The target was a NIPSNAP domain-containing protein.

Target sequence: MRPSPKFSTQFLVMRSVEGAPLRPVFCRFRVAIGFGAGSSGIRPYLKVGQMKVTHTTTWQVKMGRQGDFISVNLRAAEIHKRLGASEIKLLAALAGAPQTQWTYVMIFPDEAAFASAMVAMDTDAEWLALGAEFAPDPPAEATGSMLARDLLT

Starting minibinder sequence: SEEEKRELRRALDGLLERNPDLSPEDRARIEALWERRVSRGASLNALSALIFIFEQGSADSVLAVVRQFE

Folding the sequences together gives this model.
Amino acid sequence: MRPSPKFSTQFLVMRSVEGAPLRPVFCRFRVAIGFGAGSSGIRPYLKVGQMKVTHTTTWQVKMGRQGDFISVNLRAAEIHKRLGASEIKLLAALAGAPQTQWTYVMIFPDEAAFASAMVAMDTDAEWLALGAEFAPDPPAEATGSMLARDLLT
Amino acid sequence: SEEEKRELRRALDGLLERNPDLSPEDRARIEALWERRVSRGASLNALSALIFIFEQGSADSVLAVVRQFE
């Protein structure tokens, strides 16, 4: 298990990690942003309304700890909504991935809301306390993350 | 880490280069956010988010974030 401060990072901003180990917040930004949106040359339609941003974290949940992981993410979702997320989902794989692979989804109304929430978590007492509570024995390990624009909004 | 600080500095410089029409006041506000976050020992999540918004966000999006933390 990584040091306690990194548990909070792994809980929230474990971005896409293509076999790259030990980069707790390294997000393959180009993969998440550029891949989902393509090049900037196909963005004219993005000015019709707000362009939502979706952040996902992929988790490997320990067998027998599924209830704990649900409980921690119910609390995390309330905090993230308070900090600016418009919608939160926790998805359990049914097919196409191991049944222990779950995905935490955060939807923000725009890129600025996402960035503000990430910065605000640094000093949010509830967030810090939640991270500290589970750091000694985490119910899951973050295995990847992605930040993407929602092109169909 | 020092690598992330350098990356953040490059991202900020790129934003300013892409937006030459920013007022001196707005440039100073953006610079002040960088100084405050470096001096406060921002987490990796916060540094990554700032790098992201400086690299990919519009000047307006960056200023919206800055206003949240002034």
């Amino acid at each position: 298990m990584r040091p306690s401060p990194k548990f909070s990072t792994q809980f929230l901003v474990m971005r896409s990690v293509e076999g790259a180990p030990l980069r707790p917040v390294f997000c393959r930004f180009r993969v998440a942003i550029g891949f989902g949106a393509g090049s900037s040359g196909i963005r004219p339609y993005l000015k019709v309304g707000q362009m939502k941003v979706t952040h996902t974290t992929t988790w490997q949940v320990k067998m027998g700890r599924q209830g704990d992981f649900i409980s921690v993410n119910l609390r995390a979702a309330e905090i993230h909504k308070r900090l600016g997320a418009s919608e939160i989902k926790l998805l359990a794989a049914l097919a196409g991935a191991p049944q222990t692979q779950w995905t935490y989804v955060m939807i923000f109304p725009d890129e600025a809301a996402f960035a503000s929430a990430m910065v605000a978590m640094d000093t949010d007492a509830e967030w810090l306390a939640l991270g500290a509570e589970f750091a000694p024995d985490p119910p899951a390990e973050a295995t990847g993350s992605m930040l993407a624009r929602d092109l169909l909004t | 880490s020092e690598e992330e600080k350098r990356e953040l500095r490059r991202a900020l410089d790129g934003l300013l280069e892409r937006n030459p029409d920013l007022s001196p006041e707005d440039r100073a506000r953006i610079e002040a956010l960088w100084e405050r976050r470096v001096s406060r020992g921002a987490s990796l999540n916060a540094l990554s988010a700032l790098i992201f918004i400086f690299e990919q966000g519009s000047a307006d999006s960056v200023l919206a974030v800055v206003r949240q933390f002034e």

All structures and binding effects reported here were computed; none were measured.

## Mutant 1: S48R, Q56M

The binder carrying S48R and Q56M was annotated as probably far worse than the starting design, which remained the incumbent. On helix 3, S48 had grazed target R15 and Q56 had grazed target R149. The mutant could not be placed reliably. Repulsion between the new arginine and target R15 was one possible cause.

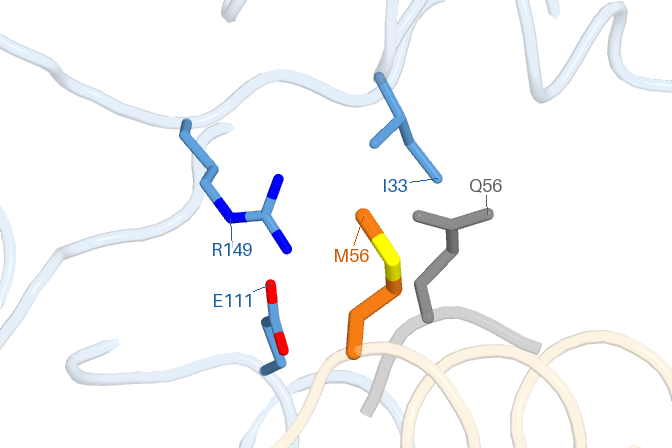
Q56M overlaid on the earlier pose near target I33, E111 and R149, with the old side chain gray, the new one orange and target residues blue. Only one of the repeated predictions is pictured each time, with dashes for its possible hydrogen bonds; the text follows the consensus of the predictions, so the two can differ.

## Mutant 2: Q68R

For Q68R, the predicted call was better, and this mutant became the incumbent. Glutamine and arginine at this helix 4 position both packed against target S116. The pose shifted, but the contacts did not explain the gain.

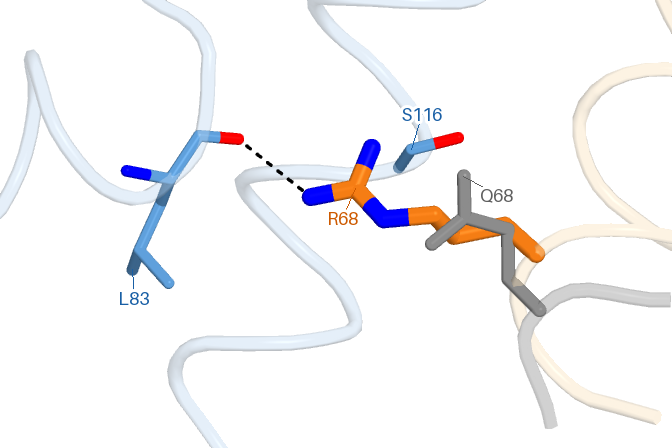
Q68R with target L83 and S116.

## Mutant 3: L44D, E55D

Once L44D and E55D were made, the binder was expected to grip about as tightly as the incumbent, and neither was kept. Position 44 lost a marginal contact with target S16, while position 55, also on helix 3, had no stable partner either way. Neither appeared to contribute much in this background.

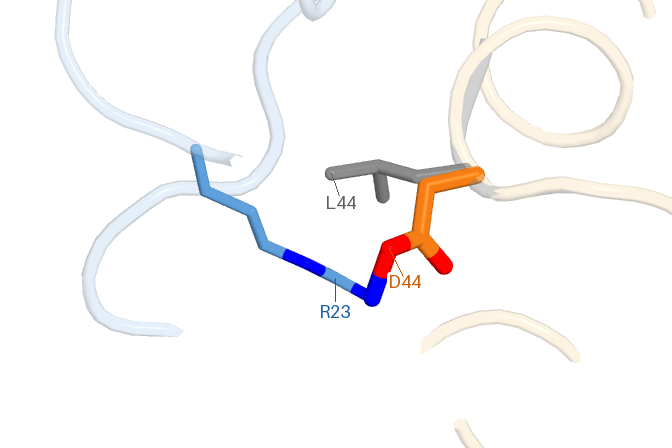
L44D near target R23, with the old binder overlaid on the new pose.

## Mutant 4: E4D, E7K, G57A

The E4D, E7K and G57A mutant received a computed verdict of detrimental and was dropped. On helix 1, position 4 stayed unengaged and position 7 lost a faint contact with target R23. Loop residue A57 packed against target E111, but the binder shifted and its F52 left target F114. That lost aromatic contact may have outweighed the new packing.

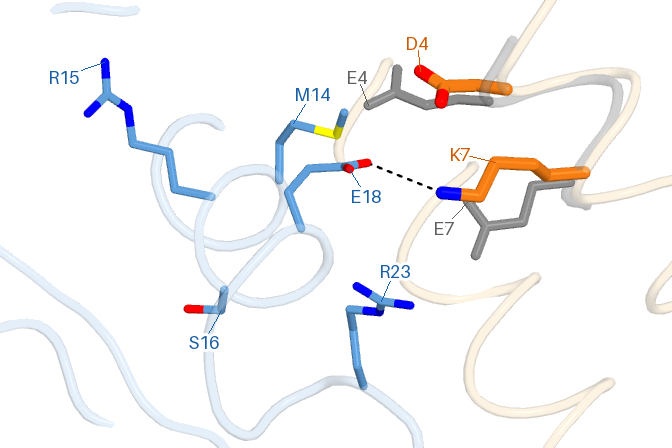
E7K and E4D with target R15, E18 and R23.

## Mutant 5: N45K, L50I

N45K with L50I was predicted to give a far worse binder and was rejected. On helix 3, N45 had brushed target T9, F11, V13 and M118, and L50 had rested on target V119. No dependable pose remained. A charge beside mostly nonpolar residues, or altered branching against target V119, could have spoiled the fit.

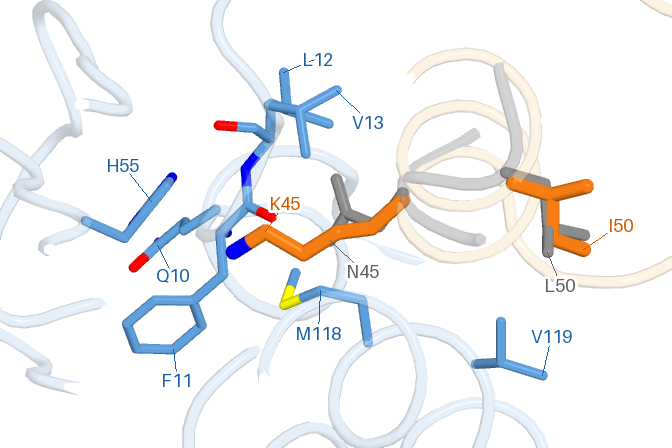
N45K and L50I overlaid on the earlier pose, with target F11, V13, M118 and V119.

## Mutant 6: A49L, G57I

The computed call on A49L with G57I was far worse, so the incumbent stood. Binder A49 had sat against target A115 and M118, while G57 had skimmed target E111. The mutant had no convincing placement, suggesting too little room for a bulky side chain at one or both sites.

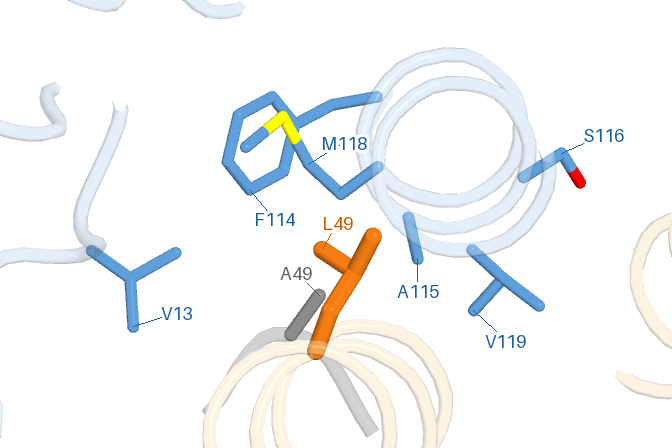
A49L overlaid on the earlier pose, with target F114, A115 and M118.

## Mutant 7: E7I, L50K, Q56R

With E7I, L50K and Q56R in place, the binder was expected to hold far more loosely than the incumbent and was discarded. Its position became uncertain. Of the original residues, only L50 had packed firmly, against target V119, so introducing a charge at that hydrophobic contact was the likeliest cause.

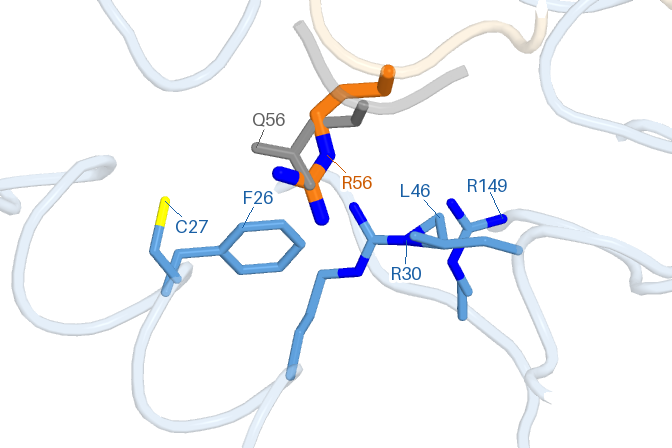
Q56R overlaid on the earlier pose, with target F26, R30 and R149.

## Mutant 8: A49I, E55D, F69D

A49I, E55D and F69D were together modelled as severely detrimental and were not retained. No reliable complex emerged. Isoleucine may have crowded target A115 and M118, as leucine may have in mutant 6. On helix 4, aspartate also removed the ring that had covered target S116, V119 and A120.

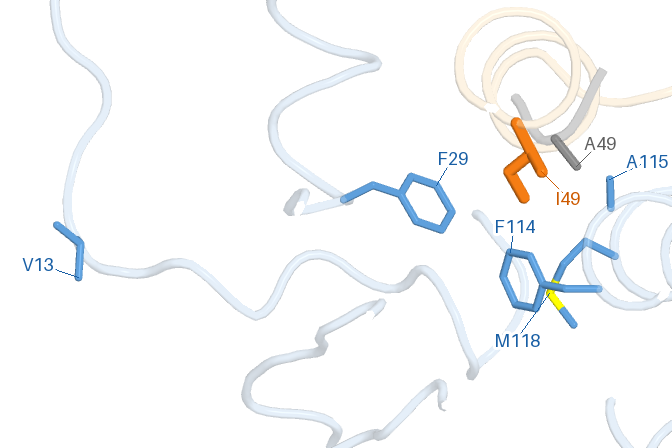
A49I with target V13, F114, A115 and M118.

## Mutant 9: S43Y, Q56I

S43Y with Q56I was marked as a probable large loss in predicted binding and was set aside. Loop residue S43 had hydrogen-bonded to target D122 through both backbone and side chain, whereas Q56 had no lasting contact in the incumbent. The mutant lacked a trustworthy pose, plausibly because tyrosine could not reproduce serine's compact bonding geometry.

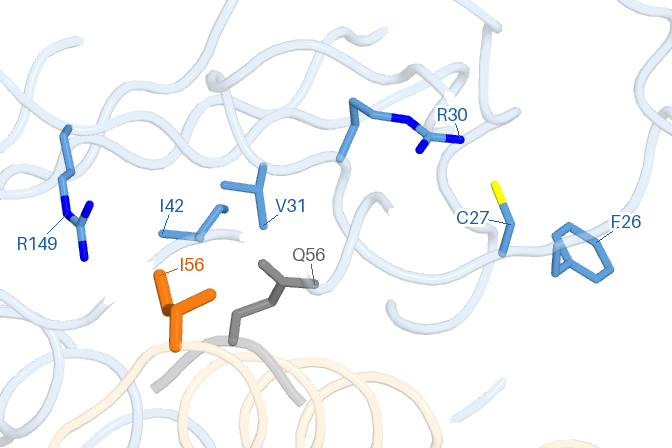
Q56I with target F26, R30 and R149.

## Mutant 10: R37K, V65N

For R37K with V65N, the prediction was far worse, leaving the incumbent unchanged. R37 on helix 2 had lain against target V119, and V65 on helix 4 against target A112. No clear binding mode survived. A polar amide may have suited the target alanine poorly, although the mutations were not separated.

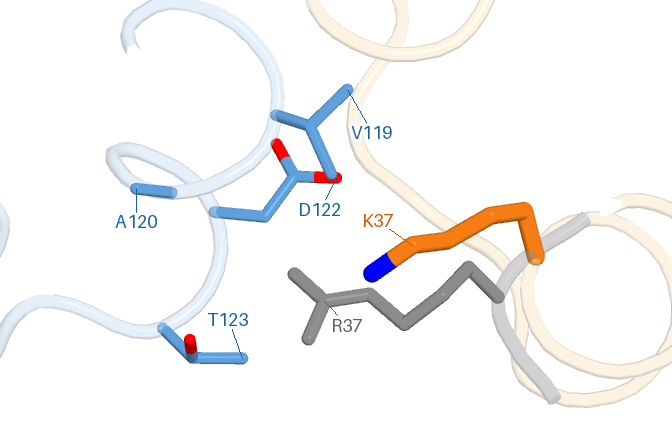
R37K overlaid on the earlier pose, with target V119, D122 and T123.

## Mutant 11: F52G

Once F52G was made, the predicted grip was far looser, and the mutation was rejected. F52 on helix 3 had packed against target E111, F114 and L147, and without it the binder could not be positioned with confidence. This single mutation showed that the position mattered, probably because glycine removed the packing and perhaps also destabilized the helix.

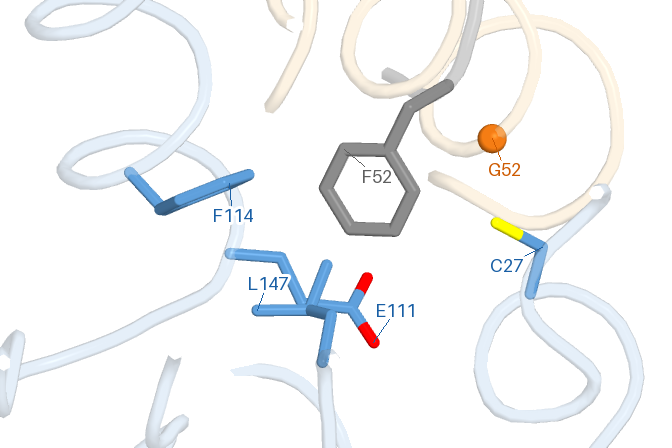
F52G with target E111, F114 and L147.

## Mutant 12: N45F, A46S

The modelled verdict on N45F with A46S was strongly detrimental, and neither was kept. On helix 3, F45 turned light contacts into packing against target L12, V13 and M118. S46 stayed against target V119 and added a hydrogen bond to target D122. The pose shifted, and these apparently favorable contacts did not account for the loss.

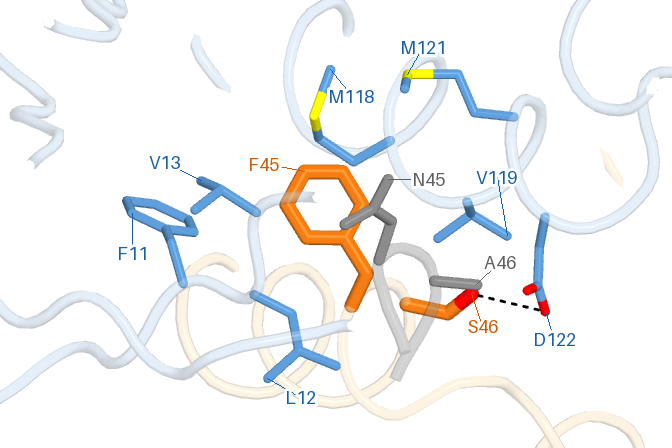
N45F and A46S with target L12, V13, M118, V119 and D122.

## Mutant 13: E4L, A64E, F69H

The E4L, A64E and F69H mutant was predicted to be a better binder and became the incumbent, retaining Q68R. In a shifted pose, H69 preserved packing against target S116, V119 and A120 while hydrogen-bonding to the backbone and side chain of S116. E64, also on helix 4, packed against target A112, which alanine had only grazed. L4 remained unengaged. A ring able to form hydrogen bonds offered a plausible explanation, but its contribution was not isolated.

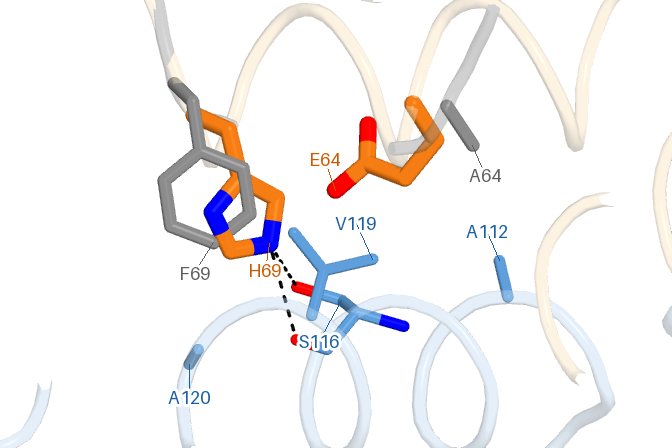
F69H and A64E with target A112, S116, V119 and A120.

## Mutant 14: A42Y, S48L, F52Y

The computed call for A42Y, S48L and F52Y was far worse, and all were dropped. In the incumbent, F52 had contacted target F26, E111, F114 and L147, of which Y52 kept only E111. Loop position 42 still only skimmed target D122, and L48 brushed target L12 and L22. The added hydroxyl at position 52 may have been unsuited to its largely hydrophobic surroundings.

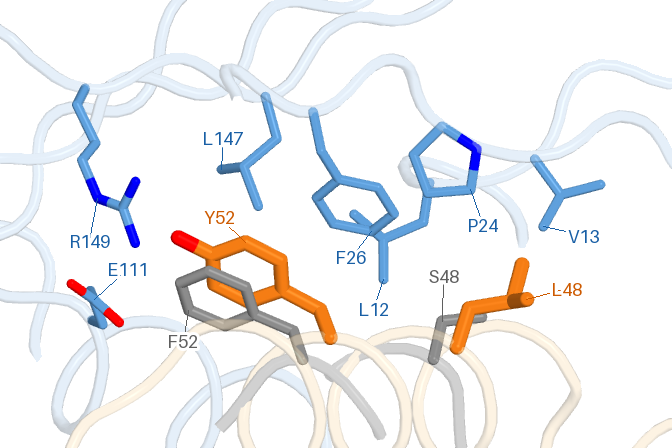
F52Y and S48L with target L12, F26, E111 and L147.

## Mutant 15: E3Q

With E3Q, the binder was expected to hold about as tightly as the incumbent, which was retained. Neither side chain at this helix 1 position engaged the target persistently, consistent with a charge that mattered little to the interface.

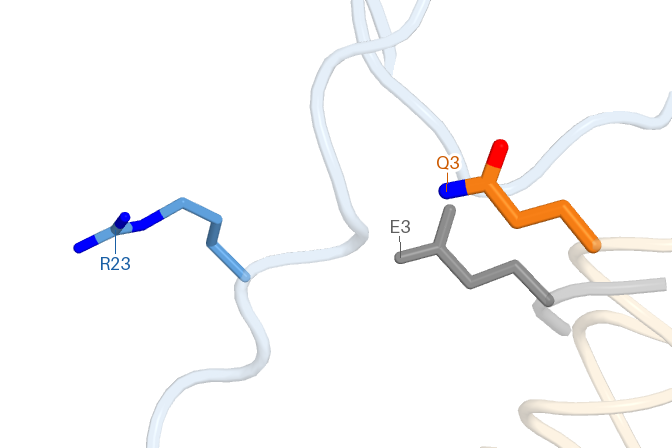
E3Q with target R23.

## Mutant 16: A42G, N45Q, I51Y

A42G, N45Q and I51Y were jointly computed to be inconsequential and were not carried forward. Position 42 stayed in slight contact with target D122, position 45 exchanged target L12 for M118, and position 51 on helix 3 remained unengaged. The pose shifted and binder S61 met target E111, without net predicted benefit.

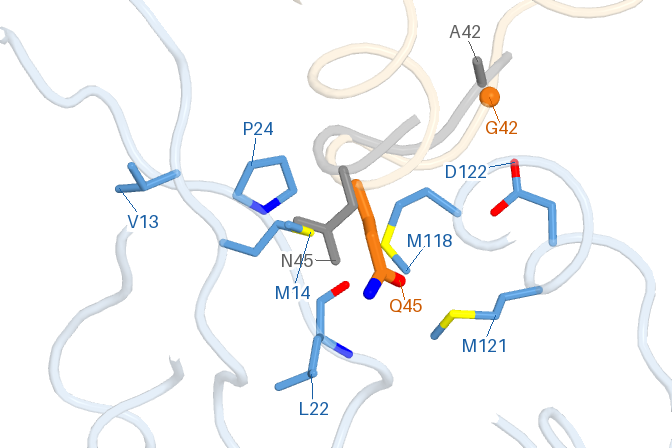
N45Q and A42G with target V13, M118 and D122.

## Mutant 17: F52L

F52L was annotated as probably a worse binder in the prediction and was rejected. Leucine only brushed target R30 and L147, giving up the ring's packing against target F26, E111, F114 and L147. Binder I53 gained contact with target A112, while binder E7 lost a salt bridge to target R23. Hydrophobicity alone seemed insufficient to replace the ring's reach and flat shape.

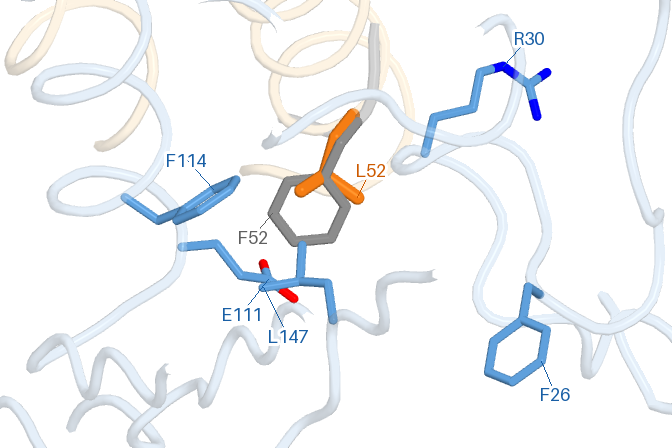
F52L with target F26, R30, E111, F114 and L147.

## Mutant 18: R37V, E55D

For R37V with E55D, the predicted call was better, and both were carried forward. V37 touched target V119 more lightly than arginine had, and D55 lost a faint contact with target R30. The pose shifted, and the contacts offered no clear reason for the gain. The salt bridge between binder E7 and target R23 disappeared here too, suggesting it was dispensable.

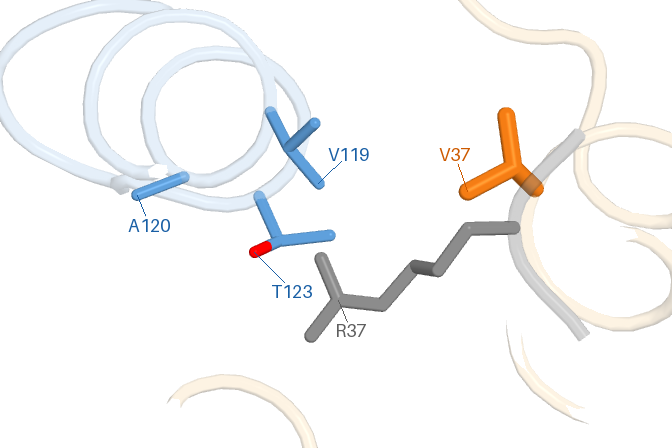
R37V with target V119, A120 and T123.

## The resulting design

Mutant 18 was the best overall. It carried E4L, R37V, E55D, A64E, Q68R and F69H, had a confidently modelled interface, and was predicted to bind far better than the starting design.

Final sequence: SEELKRELRRALDGLLERNPDLSPEDRARIEALWERVVSRGASLNALSALIFIFDQGSADSVLEVVRRHE

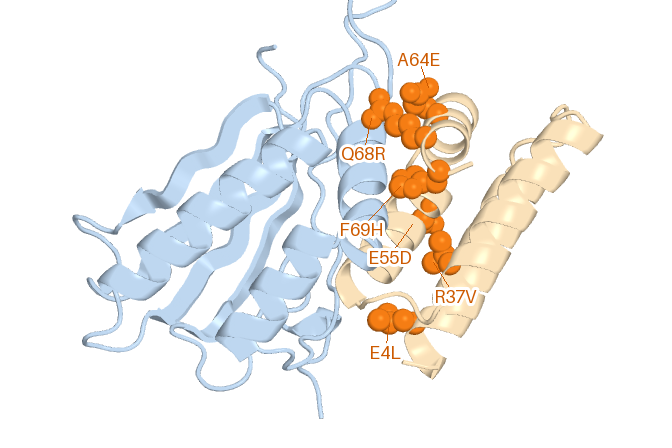
The final complex, with the target pale blue, the binder pale orange and side chains that differ from the start as orange spheres.

## What the predictions favored

The predictions favored close packing of binder helices 3 and 4 along the target's helical stretch from E111 to T123. Binder position 52 gave the clearest preference: phenylalanine against target E111, F114 and L147 outperformed both leucine and glycine, and a combination containing tyrosine fared far worse.

Other preferences were inferred mainly from combined mutations and final contacts. They included small residues at binder positions 46 and 49 against target A115, M118 and V119, surrounded by the binder's hydrophobic L50, I53 and V65. Polar groups served where they had partners: binder S43 hydrogen-bonded to target D122, binder R40 formed a salt bridge with it, and binder H69 combined ring packing with hydrogen bonds to target S116. Arginine was preferred to glutamine at binder position 68.

The changes to avoid, judging from the poorly ranked mutants, were replacement of binder F52, bulk at positions 43 or 49, isoleucine or lysine at 50, asparagine at 65 and aspartate at 69. Combinations with lysine or phenylalanine at 45 were also disfavored, whereas one with glutamine was tolerated. Added contacts alone did not reliably improve predicted binding.